Nanobody designs against ribosomal protein uL22

The target is large ribosomal subunit protein uL22 from Gammaproteobacteria: MTQTVTAKLRNYRSSAQKIRELVCLLKGRSVEKALDNLVYCQRKGAIMLKKLLESSIANAENNLGLDIDELIVSKVVVDEGATLKRFRARAKGRGTRILKRTCHVMVELKNMEEE

The starting nanobody, numbered sequentially along its chain, is: QVQLVESGGGLVQAGGSLRLSCAVSGRTFSDLYMGWFRQAPGKEREFVAGIDWDGSSTYVADSAKGRFTISRDNAKNSVYLQMDSLKPEDTALYYCAAGDGDIVFFYGPPSQYAYWGQGTQVTVSS

Computed backbone of the complex, before any changes:
Amino acid sequence: MTQTVTAKLRNYRSSAQKIRELVCLLKGRSVEKALDNLVYCQRKGAIMLKKLLESSIANAENNLGLDIDELIVSKVVVDEGATLKRFRARAKGRGTRILKRTCHVMVELKNMEEE
Amino acid sequence: QVQLVESGGGLVQAGGSLRLSCAVSGRTFSDLYMGWFRQAPGKEREFVAGIDWDGSSTYVADSAKGRFTISRDNAKNSVYLQMDSLKPEDTALYYCAAGDGDIVFFYGPPSQYAYWGQGTQVTVSS
Repeated sequence: MTQTVTAKLRNYRSSAQKIRELVCLLKGRSVEKALDNLVYCQRKGAIMLKKLLESSIANAENNLGLDIDELIVSKVVVDEGATLKRFRARAKGRGTRILKRTCHVMVELKNMEEE
Repeated sequence: QVQLVESGGGLVQAGGSLRLSCAVSGRTFSDLYMGWFRQAPGKEREFVAGIDWDGSSTYVADSAKGRFTISRDNAKNSVYLQMDSLKPEDTALYYCAAGDGDIVFFYGPPSQYAYWGQGTQVTVSS
């Protein structure tokens, strides 16, 4: 019997594109391998993904009784969130508009039943 | 102070329908993810359905899948549980729950939810 566990994070301060670059470290992999990949990644988005994944694993084990050794990351979906506008003053009276992008991340874990 | 008030419970025959409502006050409703839980006599409280902050993601427990639908109306600060094809096994005290923050776990434990209503009784007769 296959069960899924889903977690969703909103309002992470990064562009969706930057986080999508990290999806290959997780999608389709065992949770153990995904965590290993994230530990050695130097990008700050990897820290967030590791925390999200760790919390999802704990939920699967402690609340649904799923076997951690059989958990696979079946989906990672990254959506664009709101874009925050900032104004930064510069020398000589000029200013620039700075865009601060956000994104939303969903992770789905699935157990693989072995025969 | 955050308050959750359930309504819509009652006695219904098997095969019937009920719509539970939960009105939320004391907090910006769009900051909350919501869930419905139920507890039958002698059993542990169990997850029934959950919905994220804007309603874009919903989840329903396997025992109620295809029969129950969760929804929310952020303009009315309310979350709803439409229960169709009710069975005697659905008899329980139904609780509305709310959590804050930027992470939600669907099928998450009761400890994920910081705010709880008093519950509304649903009784399904055969």

All structures and outcomes here are computed predictions, not measurements.

Do F to L at position 105 and Y to L at position 107 improve predicted binding, or are they a liability? In the binder's CDR3 loop, F105 rests against target A7, S55 and S56, and Y107 against target L64.

They improve predicted binding, making this design the current lead. L105 touches target A7, S55 and N59, L107 keeps the L64 contact, and binder F106 gains a backbone hydrogen bond to target N59. Smaller side chains may let the loop settle closer to the target's helix.

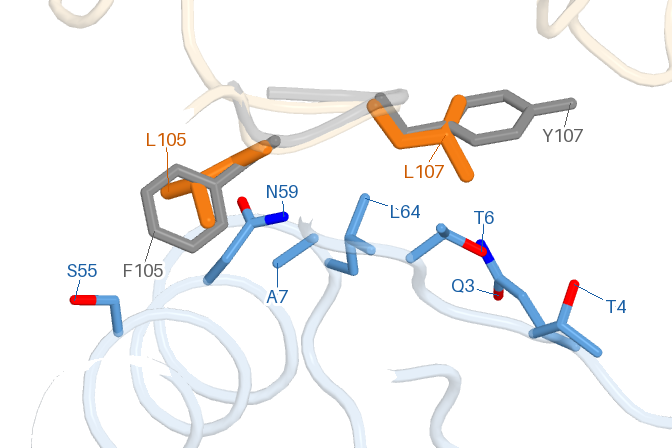
F to L at position 105 and Y to L at position 107 near target A7, S55, N59 and L64, with old side chains gray, new ones orange and target residues blue. The close-ups each come from a single predicted structure, whose polar contacts are dashed; the text follows the consensus of the predictions, so the two can differ.

How would predicted affinity compare with only P to H at position 109, where the CDR3 proline lies against target N63?

Predicted affinity is lower, so the current lead stays. H109 only grazes N63, suggesting that the compact proline ring fits this spot better.

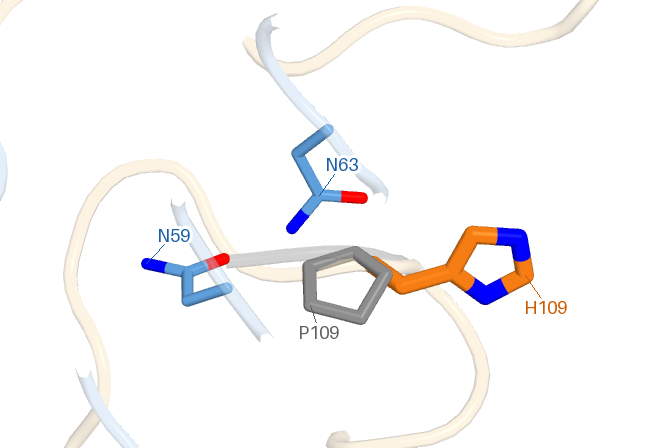
P to H at position 109, beside target N59 and N63.

What is expected from W to S at position 53 with F to V at position 106? W53 in CDR2 leans on target K8 and R10, while F106 touches target T6 and hydrogen-bonds through its backbone to T6 and N59.

Binding is predicted to be greatly impaired, and the current lead stands. No reliable pose emerges. Lost aromatic surface may be responsible, though neither replacement can be singled out.

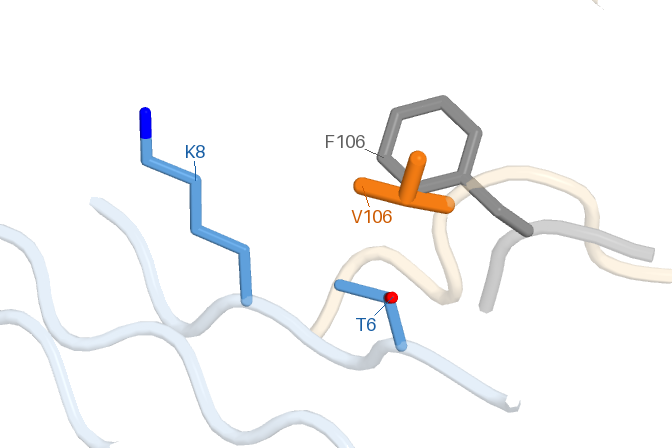
F to V at position 106, with target T6 and K8.

Is the binder predicted to bind better with F to D at position 106, replacing the ring that lies on target T6?

No, it is predicted to bind worse, and the replacement is dropped. D106 retains the backbone bonds and touches target V5 and T6, but binder P109 loses its contact with target N63. A charge may be less welcome against this strand than a nonpolar ring.

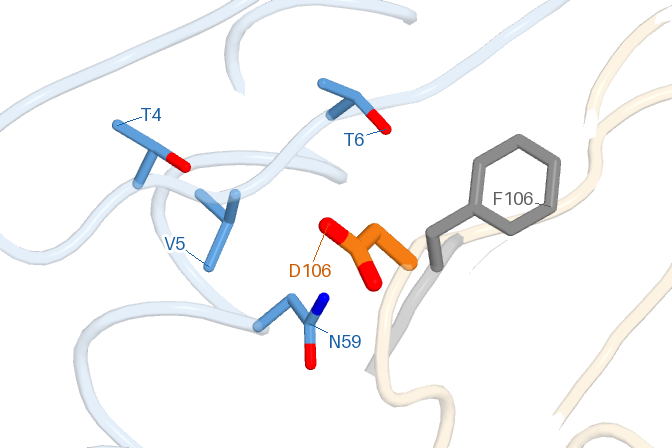
F to D at position 106, among target T4, V5, T6 and N59.

Are Y to R at position 59 and D to E at position 102 a help or a liability? Y59 in CDR2 just brushes target T4. D102 in CDR3 meets target R10 through packing, a salt bridge and a backbone hydrogen bond.

They help predicted binding, and this design becomes the current lead. R59 hydrogen-bonds to the T4 backbone, while E102 keeps only the backbone bond to R10, and binder L105 loses contact with target A7. Arginine's reach to the strand may outweigh those losses, but the replacements are not tested separately.

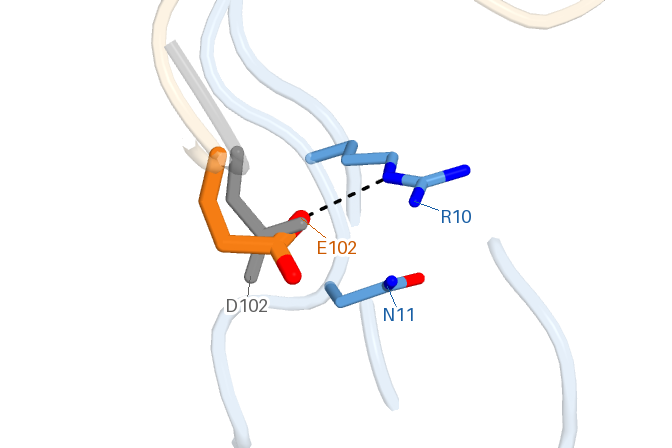
D to E at position 102, near target R10 and N11.

Imagine the current lead with D to L at position 52 and E to Y at position 102. Given that D52 in CDR2 forms a salt bridge with target K8 and E102 bonds to the target R10 backbone, how would computed affinity compare?

Computed affinity is far lower, and neither replacement is kept. The binder cannot be placed with confidence. Leucine cannot pair with lysine's charge, which may account for part of the loss.

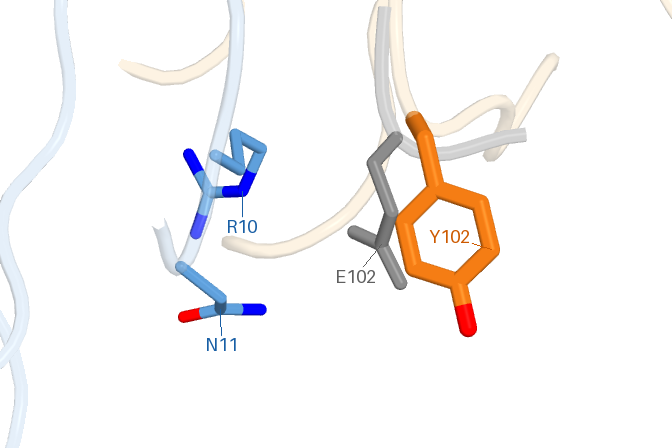
E to Y at position 102, near target R10 and N11.

What outcome is expected from S to Y at position 57 and V to T at position 104? Both old residues engage target K8, S57 from CDR2 by a hydrogen bond and V104 from CDR3 by packing and backbone pairing.

Modelled binding is severely impaired, leaving the current lead in place. Without a dependable pose the cause is uncertain: tyrosine might crowd K8, and threonine puts a hydroxyl into a nonpolar contact.

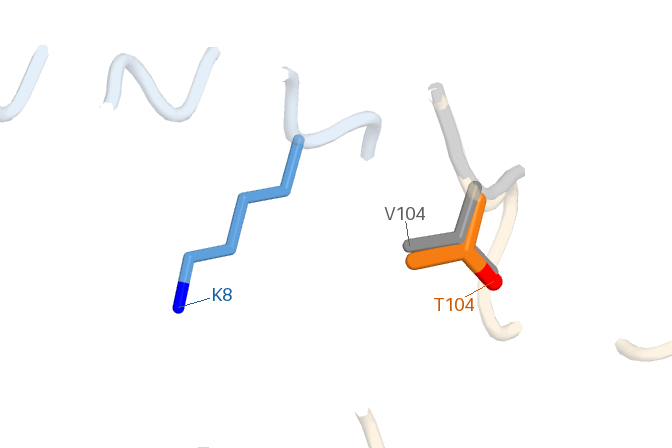
V to T at position 104, beside target K8.

Is predicted binding better with L to F at position 105 and L to I at position 107? L105 sits against target S55 and N59, and L107 against target L64.

No, it is predicted to be much worse, so both leucines stay. There is no trustworthy pose to explain why. The starting design accommodates F105, so the trouble may lie in isoleucine's branching near the backbone, or in the combination.

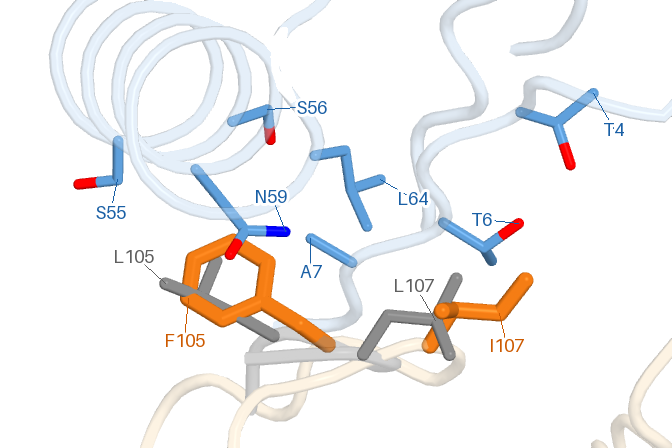
L to F at position 105 and L to I at position 107, with target A7, S55, N59 and L64.

Does V to A at position 104 improve predicted binding, or is it a liability? The valine lies along target K8 and pairs with its backbone.

It is a large predicted liability, and valine is retained. A104 keeps the backbone bond but loses the packing, although binder L105 regains target A7. This isolated replacement suggests that nonpolar contact with the lysine matters beyond backbone pairing.

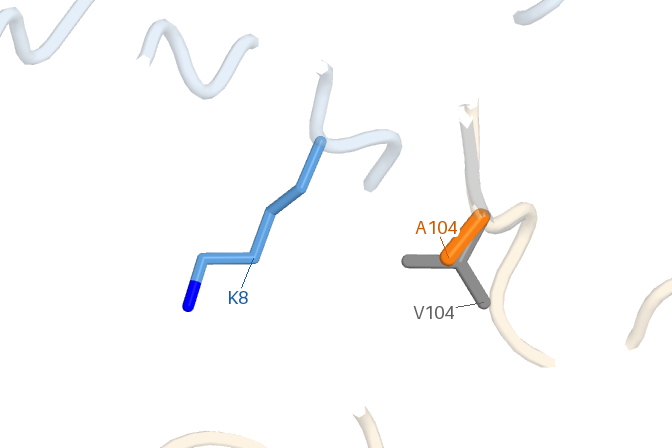
V to A at position 104, beside target K8.

How would modelled affinity compare with W to L at position 53 and P to L at position 109? W53 covers target K8 and R10, and P109 touches target N63.

Predicted affinity falls far below that of the current lead, which stays. The binding pose is uncertain. Leucine may lack both the breadth of tryptophan and the rigidity of proline, but their shares of the loss are unknown.

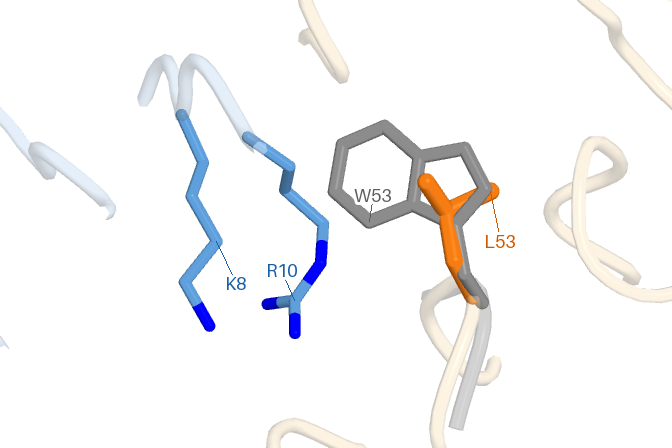
W to L at position 53, with target K8 and R10.

What is expected from L to P at position 107, where the leucine contacts target L64?

Predicted binding is greatly improved, and this design becomes the current lead. P107 nestles against target V5 and L64, and its backbone hydrogen-bonds to target N59 and N63. Binder L105 picks up target A7, and binder P109 picks up N59. Meanwhile, binder E102 loses its backbone bond to target R10, and F106 loses its packing on T6 and bond to N59. Proline probably holds the loop in a shape that meets strand and helix together.

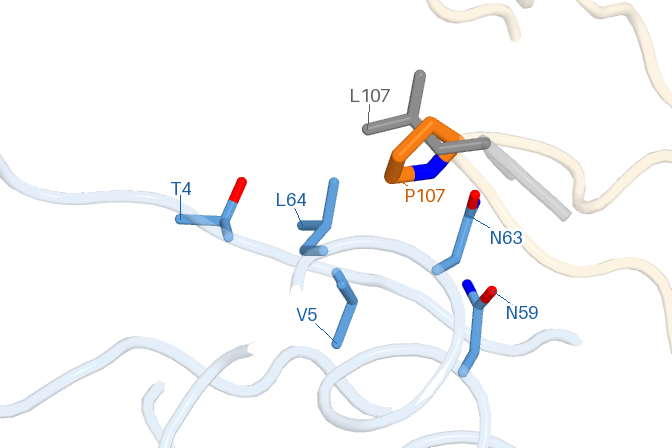
L to P at position 107, among target V5, N59, N63 and L64.

Is the binder expected to bind better with D to Y at position 31 and L to P at position 105? D31 in CDR1 forms a salt bridge with target R10, and L105 touches target A7, S55 and N59.

No, it is predicted to bind far worse, and the design is set aside. No convincing pose is found. Tyrosine removes a complementary charge, and proline could distort the stretch that pairs with the target's strand.

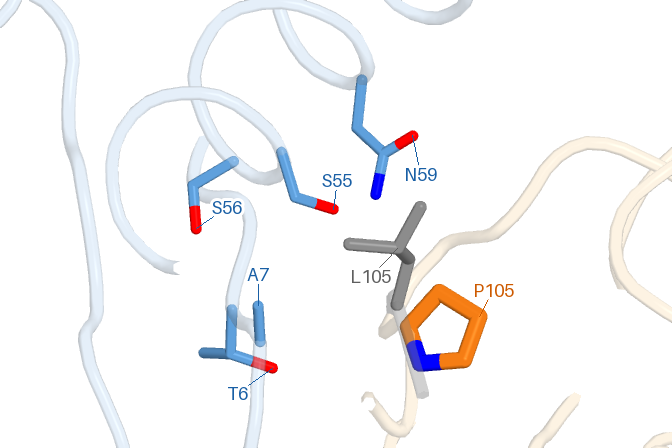
L to P at position 105, near target A7, S55 and N59.

Do F to R at position 106 and P to V at position 107 help or hurt? F106 pairs with the target T6 backbone, while P107 touches target V5 and L64 and bonds to N59 and N63.

They hurt predicted binding badly, so the current lead remains. The pose is too doubtful to read, but losing proline's constraint and adding a charge are both plausible causes.

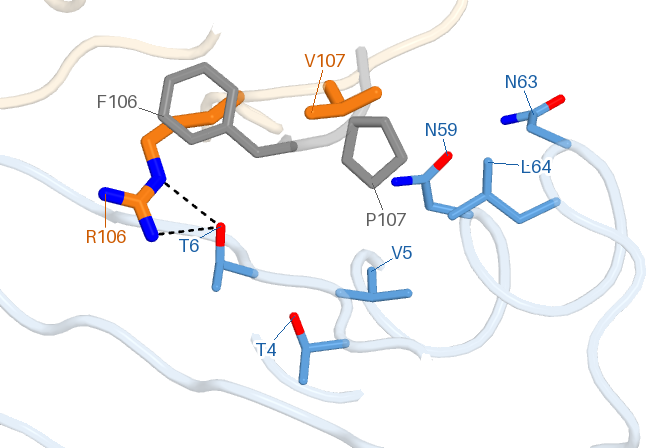
F to R at position 106 and P to V at position 107, with target V5, T6, N59, N63 and L64.

Imagine changing only S to L at position 30, a CDR1 residue whose backbone hydrogen-bonds to target R10. How would predicted affinity compare?

Computed affinity is roughly unchanged, and the current lead keeps its serine. L30 makes the same backbone bond, which probably explains why the side chain matters little.

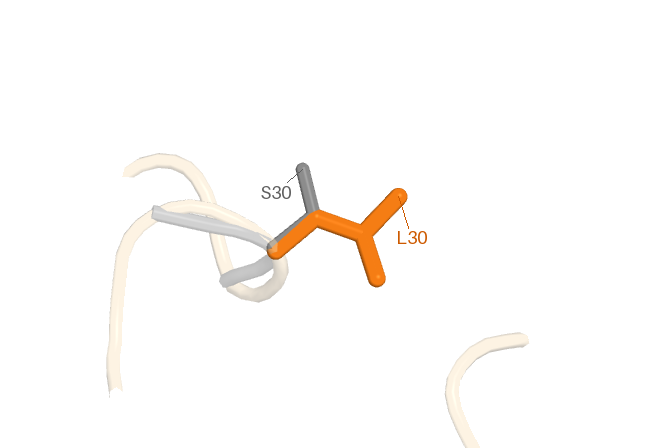
S to L at position 30, with no target residue close enough to be drawn.

What is expected from L to S at position 105, where leucine lies against target A7, S55 and N59?

Binding is predicted to be impaired, and leucine stays. S105 touches A7 and N59 but no longer S55. Binder V104 and P109 lose their packing against target K8 and N59 respectively, and binder P107 loses its bond to N63. A small polar side chain may underfill the site and loosen the loop.

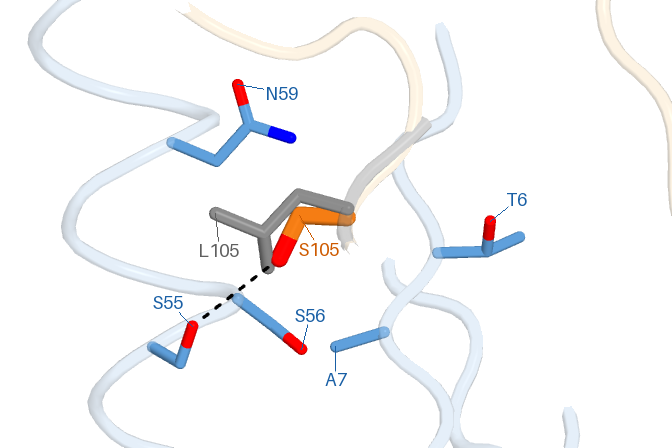
L to S at position 105, near target A7, S55 and N59.

Is modelled binding better with G to D at position 108 and P to L at position 109? G108 in CDR3 scarcely reaches target N63, while P109 rests on target N59 and N63.

No, modelled binding is much worse, and both replacements are discarded. D108 still only skims N63, and L109 keeps N63 but not N59. Binder W53 and V104 lose packing against target K8, as does binder I103 against target K51. The glycine and proline may form a turn that positions the wider interface.

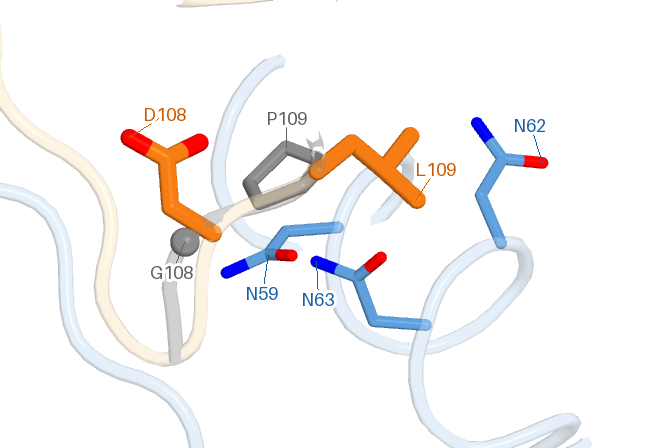
G to D at position 108 and P to L at position 109, beside target N59, N62 and N63.

Do D to N at position 52 and E to G at position 102 improve predicted binding, or are they a liability? D52 pairs with the charge of target K8, while E102 only grazes target K8, L9, R10 and K51.

They are a major predicted liability, and the current lead holds. The pose shifts: N52 loses the salt bridge and merely brushes target T6 and M106, while G102 pairs with the K8 backbone. Binder S56 and S57 lose their bonds to K8, binder W53 trades target R10 for M106, and binder D54 approaches the like charge of target D79. The charge at position 52 may anchor CDR2, though glycine's flexibility could also contribute.

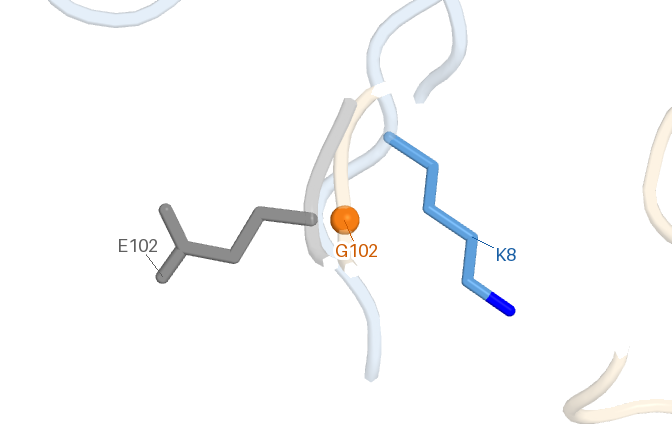
E to G at position 102 near target K8, with the old binder laid onto the new pose.

The best design overall carries R59, E102, L105 and P107, and is predicted to bind far better than the start: QVQLVESGGGLVQAGGSLRLSCAVSGRTFSDLYMGWFRQAPGKEREFVAGIDWDGSSTRVADSAKGRFTISRDNAKNSVYLQMDSLKPEDTALYYCAAGDGEIVLFPGPPSQYAYWGQGTQVTVSS

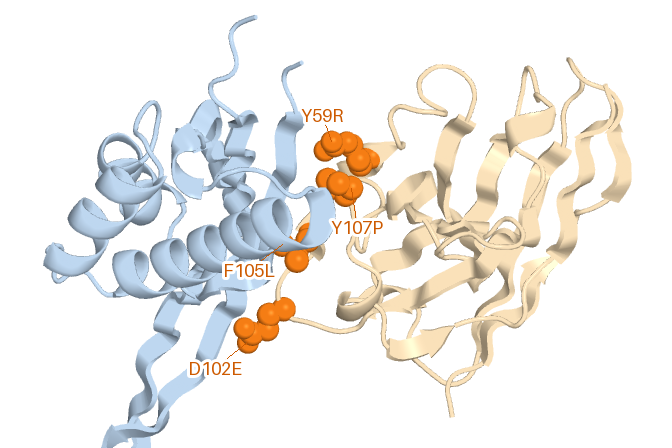
The whole final complex, with the target pale blue, the binder pale orange and side chains that differ from the start as orange spheres.

What does this target want from a binder?

Around target K8 and R10, the predictions favor acidic D31 and D52, a broad aromatic W53, and small hydrogen-bonding S56 and S57, although the evidence comes from contacts and paired replacements. Along the target's strand, they favor backbone pairing by binder V104 and F106, with valine's nonpolar bulk against K8. Binder R59 reaches target T4, but shares its credit with E102.

Toward the target's helix, the predictions favor nonpolar I103, a medium-sized leucine at 105, and prolines at 107 and 109, with P107 giving the clearest single gain. Binder position 30 tolerates leucine. The predictions argue against shrinking 104, putting serine at 105, aspartate at 106 or histidine at 109, and, less directly, removing the acidic and aromatic partners of target K8 and R10.